# A nanobody on the strand surface of an RHS repeat protein

The surface covered by this nanobody was a stretch of β-strands and their connecting loops on an RHS repeat protein from Bacteroidales. Hydrophobic side chains lay among charged ones, and a little helix bordered the site. All structures here were generated by computer, and every effect on binding was predicted from them rather than measured.

Target sequence: MDRLVKVTDTEGNVTTSVYDMGDRRTEVNHPASGITTFTYDALGNVITKQTANLKKEGKTINYEYDYGRLAAINYPDHPENNVKYHYGGINSSYNRIGRLMLREDGSGAIEYYYGKMGEVLKTVRTLIVPNQAVATYITQWKYDSHNRLLEMIYPDEEKVTYGYNLGGR

Starting nanobody: QVQLVESGGGLVQAGDSLRLSCAASGRTDRILILGWFRQAPGKERERVASIQLRIDYTDYADSVKGRFTISRDNAKRTLYLQMNTLKPEDTAVYYCAAFLFGGEPYWGQGTQVTVSS

Predicted complex (target, then binder):
């Protein structure tokens, strides 16, 4: 029932892929990296990825979802690369309801603040630095009445102002 | 606001073990990193071990790898440092620290660890 596809590059390297009945790729066999497999939930979202190296260890990269939105990526051998996504719930401020509120990985985190139209007004980047607590960088954006970028304010408070015209000028 | 209270320090012999505890209270939902730092007399404060909470990533100073273990109990809001095979050079005031998203760090009052020969 599965469908096999072969693709040959200009160097003659053959990559094979296996697709299930729902046209979801369950396997890729690449000459350089070997076999990678994927599993999916009932909605078609990838939930595991297993490289050839991970298979030797009996481990998978795992994907978690929150209301159909990607919420976590867990790397079993490199947890410093784990990613966490948090979305604004019903009690969220700063127009975050239903939107990405916070992204965290091993380098730190980014927190998002939105305007009423869903435009990003501010990010607060918290970076983890060696032998230090954290470093915080704030970037802000302002928009004109047509929701086009008007001004960007960098962490060092330098402003870049944008002008727009009609047509291809 | 976060409050941090360390306990478990003391005087021990080289080769002994100690377990430090840090109770966290207050607004803990915004903590990015919980960690243990230490400061010996006349030296700069240094990171001993840390946990980046949401991605569950731990990191250790080279000088303590294999001897110290950081862990936590989320239900008790408590951070631990298990210190095995203690050496005189581990003598320091040990601090618990919380580093928050977009905010200033919070520090405990410190607990003295003294390792005699």
């Amino acid at each position: 029932m599965d469908r096999l596809v072969k693709v040959t590059d200009t160097e003659g390297n053959v990559t094979t892929s296996v697709y299930d009945m729902g046209d979801r790729r369950t396997e890729v066999n690449h000459p350089a990296s070997g076999i990678t497999t994927f599993t999916y939930d009932a909605l078609g979202n990838v939930i595991t990825k297993q490289t050839a190296n991970l298979k030797k260890e009996g481990k998978t990269i795992n994907y978690e979802y929150d209301y159909g939105r990607l919420a976590a990526i867990n790397y079993p051998d490199h947890p410093e690369n784990n990613v966490k996504y948090h979305y604004g719930g019903i009690n969220s401020s700063y127009n975050r309801i239903g939107r990405l509120m916070l992204r965290e990985d091993g380098s730190g985190a980014i927190e998002y603040y939105y305007g009423k139209m869903g435009e990003v007004l501010k990010t607060v980047r918290t970076l983890i630095v060696p032998n230090q607590a954290v470093a915080t960088y704030i970037t802000q954006w302002k928009y004109d009445s047509h929701n086009r970028l008007l001004e960007m304010i960098y962490p060092d408070e330098e402003k870049v102002t944008y002008g727009y015209n009609l047509g291809g000028r | 606001q976060v409050q941090l209270v360390e306990s478990g320090g003391g005087l021990v012999q080289a080769g002994d073990s100690l377990r430090l505890s840090c109770a966290a209270s207050g607004r803990t939902d915004r903590i990015l990193i919980l960690g243990w730092f230490r400061q010996a007399p006349g030296k700069e404060r240094e990171r001993v071990a840390s946990i980046q909470l949401r991605i569950d990533y731990t990191d250790y100073a080279d000088s303590v790898k294999g001897r110290f273990t950081i862990s936590r109990d989320n239900a008790k809001r408590t951070l631990y440092l298990q210190m095995n095979t203690l050496k005189p050079e581990d003598t320091a005031v040990y601090y618990c620290a919380a580093f928050l998203f977009g905010g200033e760090p919070y520090w405990g009052q410190g607990t003295q660890v003294t390792v005699s020969s």

Residues are numbered sequentially along each chain, not by an antibody scheme, and mutations always refer to the binder. Its three binding loops, CDR1, CDR2 and CDR3, all touched the target in the starting design, which served as the first running best.

## The binding loops across the strands

The first candidate combined Y57I, F99Y and G102M, and its predicted effect was unfavorable for binding. In CDR2, Y57 had rested against the target's helical P79 and E80. In CDR3, F99 had lain on target A133 and V134, while the backbone of G102 hydrogen-bonded to target T126. The variant could not be placed reliably, so its new contacts were unknown and no single mutation could be blamed.

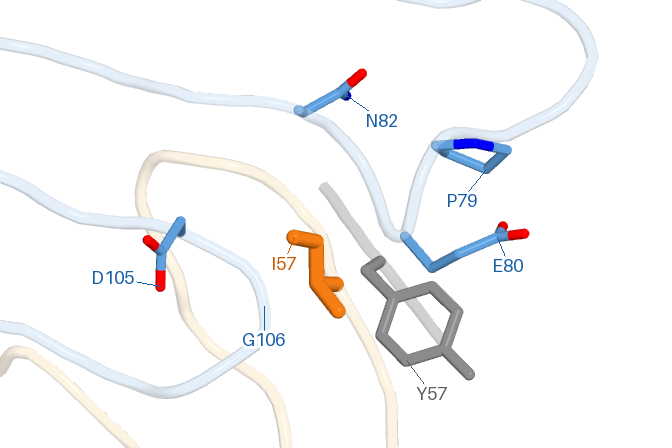
Y57I is shown near target P79, E80 and N82, with the old side chain gray, the new one orange and the target's residues blue. Only one of the repeated predictions is pictured each time, with dashes for its possible hydrogen bonds; some don't hold up in repeat predictions, and the text doesn't count them.

As a result of Q52L, R54N and F99M, much predicted affinity was lost. Binder Q52 had hydrogen-bonded to target E104 and the backbone of D105, and binder R54 had also leaned on E104. Leucine's side chain cannot form hydrogen bonds, and asparagine lacks arginine's reach and charge. CDR2 may therefore have suited this acidic patch less well, although no dependable pose emerged and F99M could also have contributed.

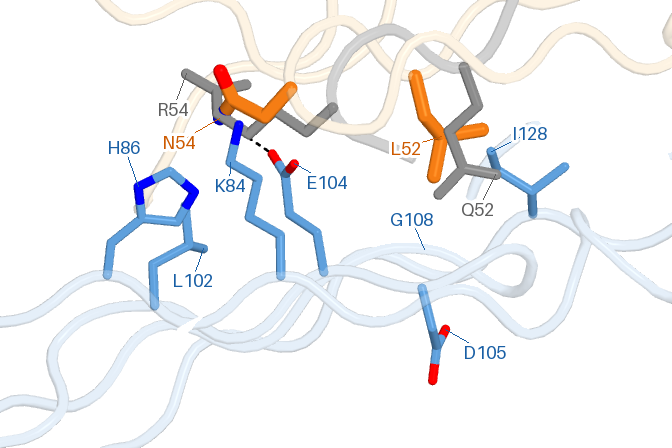
Q52L and R54N are shown with target E104, D105 and I128.

Predicted binding with I33P worsened sharply. This CDR1 isoleucine had made a hydrophobic contact with target I128, and the variant found no convincing position. Proline is shorter, restricts the backbone and has no amide hydrogen, so it may have disturbed both the contact and the loop.

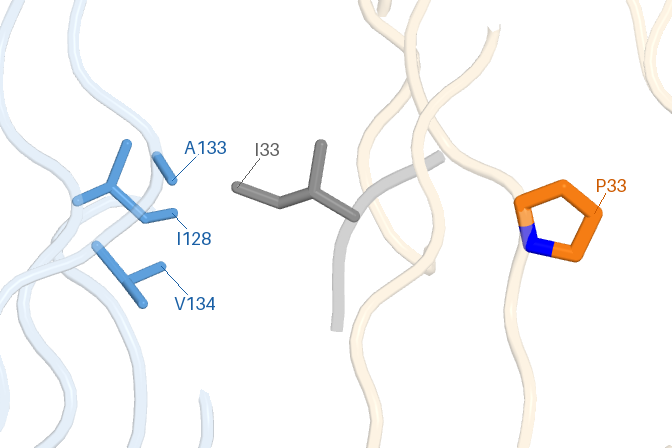
I33P is overlaid on the earlier pose beside target I128, A133 and V134.

Against the target, the I55W variant was predicted to perform far worse than the running best. In CDR2, I55 had nestled among target N82, K84, E104 and D105, with its backbone hydrogen-bonded to N82. Tryptophan's rigid double ring was plausibly too large for that space, though the modelled complex was too uncertain to confirm it.

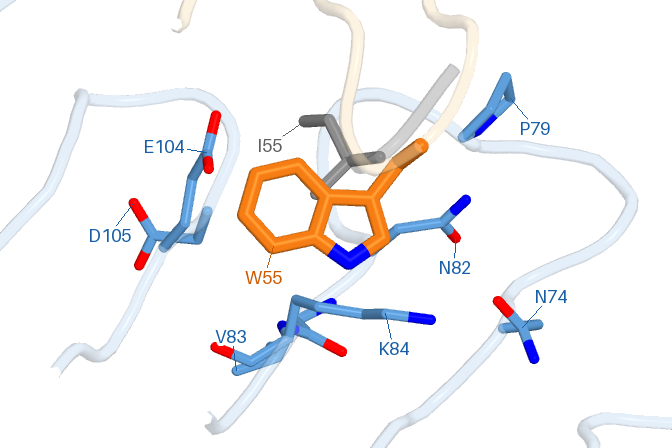
I55W is overlaid on the earlier pose among target N82, K84, E104 and D105.

The candidate carrying I55A, Y57N and G102T had a strongly unfavorable computed effect on binding and no trustworthy pose. Alanine and asparagine offered less surface where CDR2 had met target K84 and P79, while threonine added a branched side chain where the binder's backbone had bonded to target T126. Either lost packing or a constrained CDR3 could have been responsible.

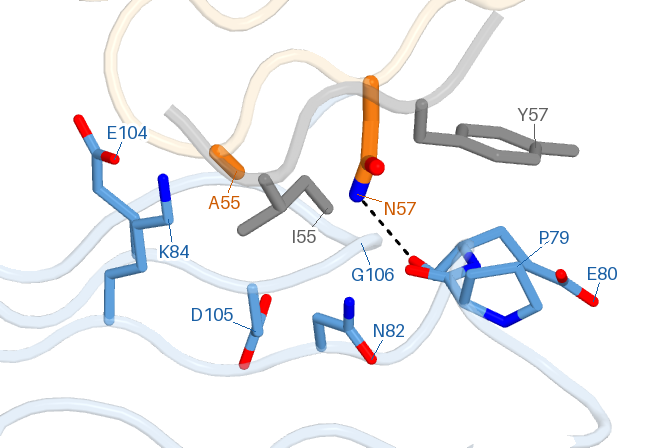
I55A and Y57N are shown with target P79, E80, N82 and K84.

## CDR3 and the edge of the interface

With F99N, G103D and P105V, predicted affinity toward the target was lost. Binder G103 had only grazed target T136, and binder P105 had made no lasting contact. Removing the F99 ring from target A133 and V134 was thus an appealing explanation, but the mutations came together and the variant's placement was unresolved.

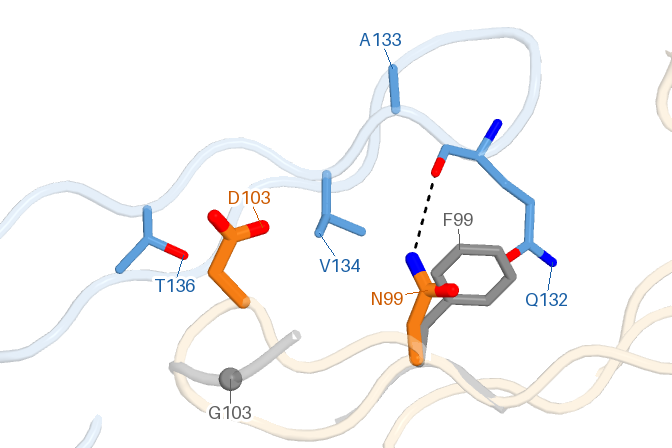
F99N and G103D are shown with target A133, V134 and T136.

Modelled binding with P105L alone worsened. The proline had no regular partner on the target and the variant had no reliable pose, so contacts did not explain the result. Proline's stiffness may have helped shape CDR3.

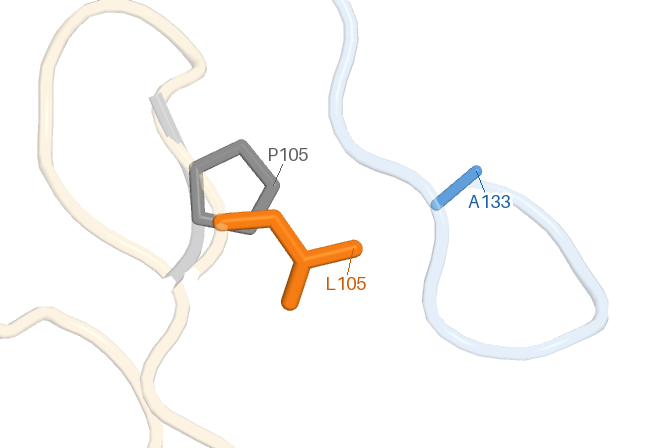
P105L is shown with target A133.

## Charged and hydrophobic contacts of CDR1 and its neighbors

The variant with R30T, I55R and F101K was expected to perform far worse than the running best. It gave up the arginine that had formed a salt bridge with target E111. It also put positive charges where binder I55 had touched target K84 and where binder F101 had covered target L102 and A109. Repulsion and the cost of burying charge were both plausible, but there was no firm model in which to check either.

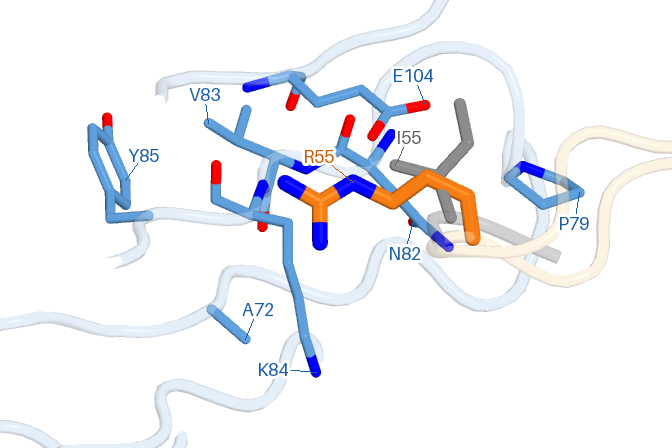
I55R is overlaid on the earlier pose near target N82, K84 and E104.

For I33W, the predicted effect was highly unfavorable for binding. The contact with target I128 was again at stake, and the new arrangement could not be established. Since both proline and tryptophan fared badly, the position probably depended on isoleucine's size and shape as well as its hydrophobicity.

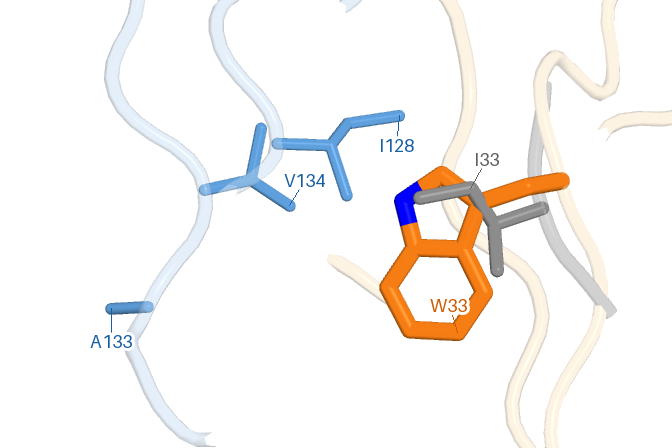
I33W is shown beside target I128, A133 and V134.

## CDR2 and the acidic patch

As a result of D56R, predicted affinity was gained, and this candidate became the running best. Neither aspartate nor arginine at this CDR2 position touched the target consistently, and elsewhere binder Q52 lost its packing against target I128. Direct contacts therefore did not account for the gain. One possibility was longer-range electrostatics: exchanging a negative charge for a positive one could suit a loop facing target E80, E104 and D105.

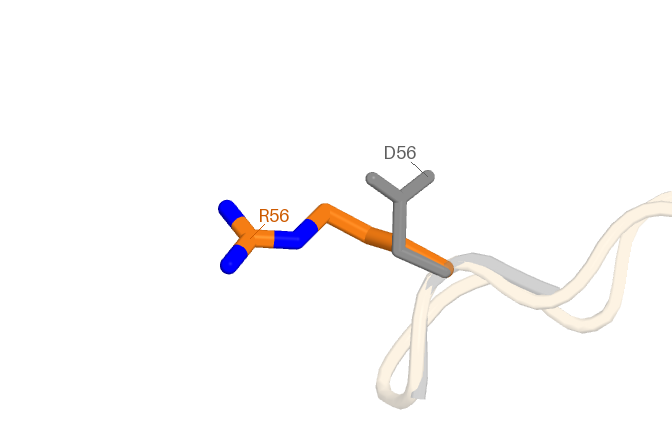
D56R is shown with no target residue close enough to be drawn.

Computed binding with R54I, made on top of D56R, worsened. In the running best, binder R54 lay against target H86 and E104 and formed a salt bridge with the latter. Isoleucine instead touched target K84 and H86, and the nanobody shifted. Binder F37, R47 and Q52 gained packing against target V134, I128 and G106, respectively. Meanwhile binder R30 lost its salt bridge to target E111, binder L32 left target I128, and the backbone of binder I55 lost its bond to target N82. The new packing apparently did not make up for the polar interactions lost, and R54 stayed.

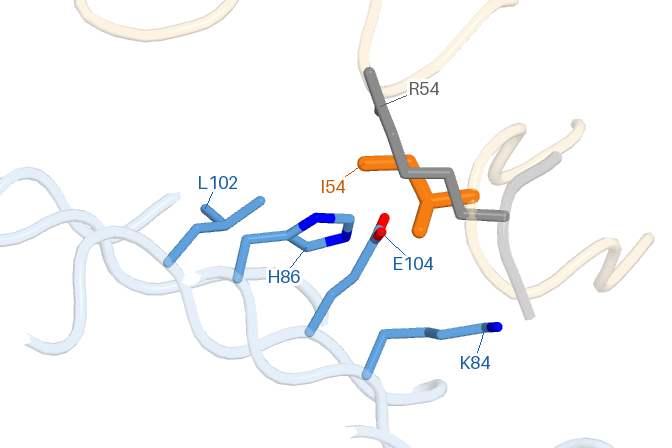
R54I is shown with target K84, H86, L102 and E104.

Against the target, the variant with I55L, Y57T and F101L was predicted to perform better than the running best, and all three mutations were carried forward alongside D56R. Binder L55 still packed against target K84, E104 and D105 but let go of N82, while binder T57 only brushed the target's helix. In CDR3, L101 kept the contact with target L102 and exchanged E104 and A109 for E111.

The nanobody moved as well. Its R30 lost the salt bridge to target E111, and its L32 left target E104 and I128 and gained L102. Its framework residue R47 formed hydrogen bonds to the backbone of target V129 and Q132. The leucines may have preserved hydrophobic packing while allowing this new seating, but no mutation could be credited individually.

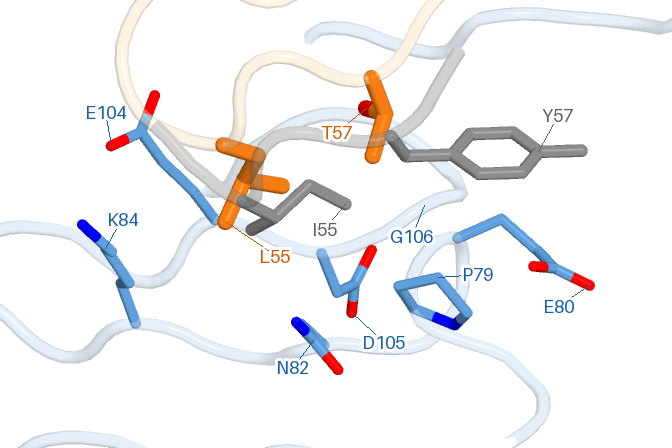
I55L and Y57T are shown with target P79, E80, K84, E104 and D105.

## The strands bearing target L102, E111 and V134

The candidate with F99Y, L101Y and G103E was computed to be very unfavorable for binding. Binder F99 had packed against target V134, binder L101 against target L102 and E111, and binder G103 had skimmed target V124 and T136. All three replacements added bulk and polarity, which may have been hard to accommodate there. No credible pose was available to distinguish their effects.

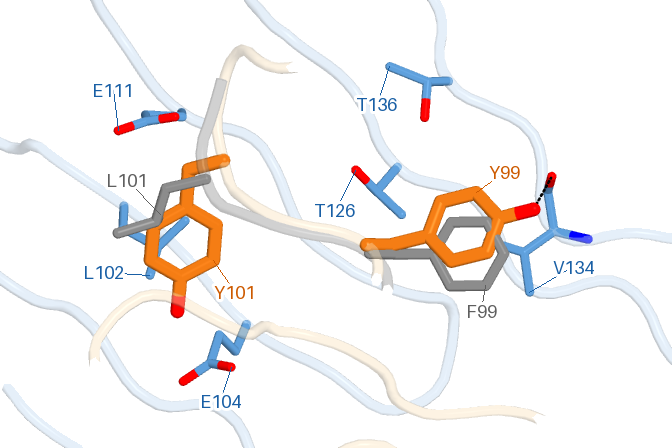
L101Y and F99Y are shown with target L102, E111 and V134.

Through Q52T, T57N and F99E, a great deal of predicted affinity was lost, and the binder's position became uncertain. In the running best, Q52 hydrogen-bonded to the backbone of target D105 and G108 and again touched I128, a reach that threonine probably lacked. Glutamate at binder position 99 would have put a charge against hydrophobic target V134. Binder T57 had little contact to lose, though its share could not be separated.

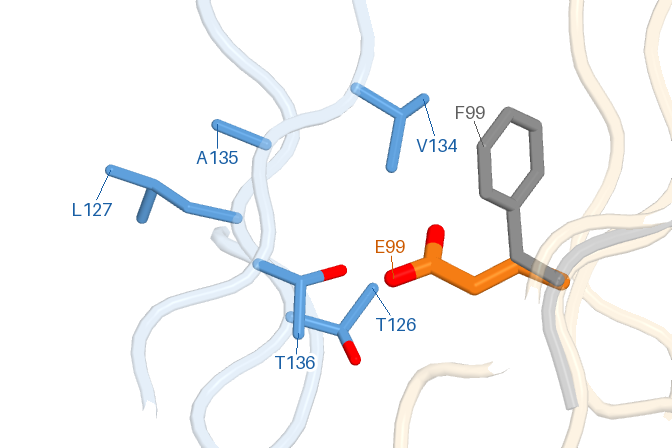
F99E is overlaid on the earlier pose near target T126, V134 and T136.

Predicted binding with L32V, L55S and L101E worsened greatly. Binder L32 had covered target L102 and A109, so all three mutations removed leucines that packed against the target. Valine and serine may have left gaps, and the new glutamate may have been repelled by target E111. These remained inferences, since the complex could not be modelled with confidence.

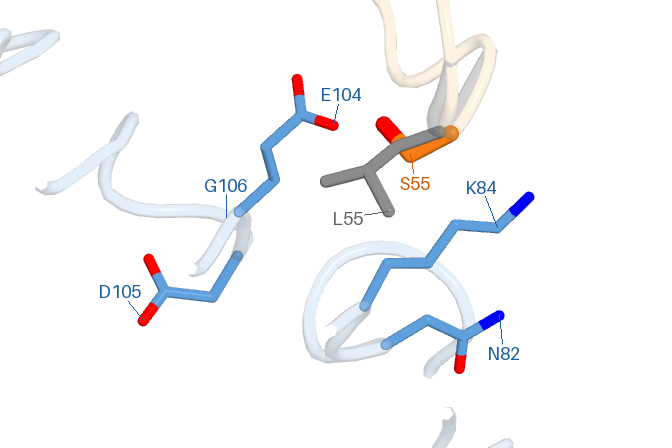
L55S is overlaid on the earlier pose near target K84, E104 and D105.

The G102V variant was expected to perform far worse against the target than the running best. The backbone of this CDR3 glycine had by then been hydrogen-bonding to target E111, and the valine variant yielded no clear pose. Glycine permits close approaches and backbone angles that valine does not, so the loop probably needed that freedom. The earlier candidates with methionine or threonine here agreed with this reading, although they carried other mutations.

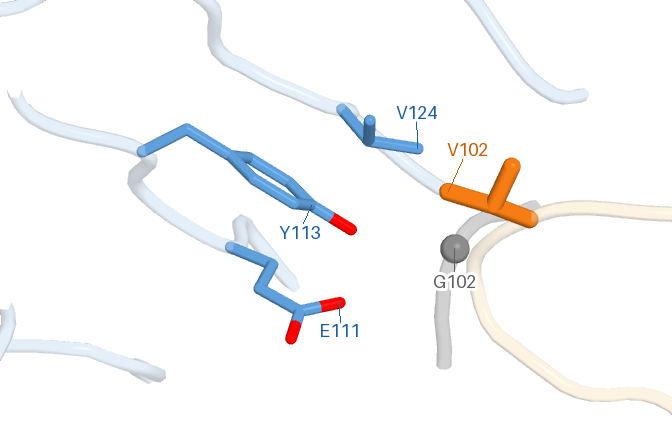
G102V is shown with target E111, Y113 and V124.

## The interface as a whole

The best design overall carried I55L, D56R, Y57T and F101L. It was predicted to bind far better than the starting design, and its interface was modelled with moderate confidence.

Final nanobody: QVQLVESGGGLVQAGDSLRLSCAASGRTDRILILGWFRQAPGKERERVASIQLRLRTTDYADSVKGRFTISRDNAKRTLYLQMNTLKPEDTAVYYCAAFLLGGEPYWGQGTQVTVSS

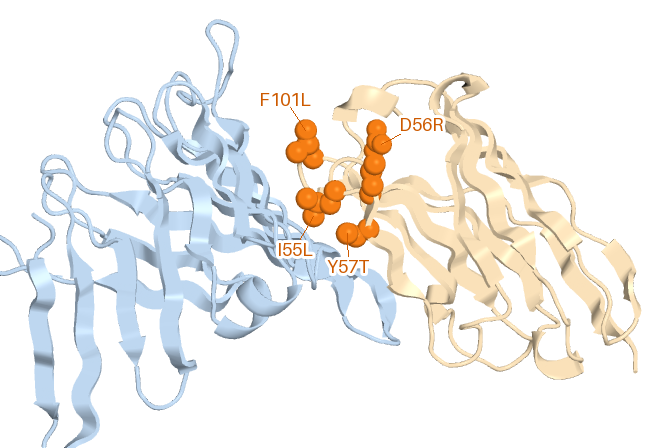
The whole final complex is shown with the target pale blue, the binder pale orange and the side chains that differ from the start as orange spheres.

The predictions favored moderately sized hydrophobic side chains over the target's strands: binder L32 and L101 on target L102, binder I33 on target I128, and binder L55 against target K84 and E104. Binder F99 covered target V134, and every candidate that replaced it fell behind, though it was never changed alone. The binder's framework also took part, with F37 on target A133, R47 bonding to the target's backbone and D62 to target N131, but those positions went untested.

Around this packing, the predictions favored a long hydrogen-bonding side chain at binder position 52, arginine at 54 to pair with target E104, and arginine over aspartate at 56. They also favored keeping glycine at 102 and proline at 105. The clearest things to avoid were tryptophan at 33 or 55, proline at 33, isoleucine at 54, valine at 102 and leucine at 105. Less directly, the combined mutations argued against charged or small polar side chains at binder positions 55, 99 and 101.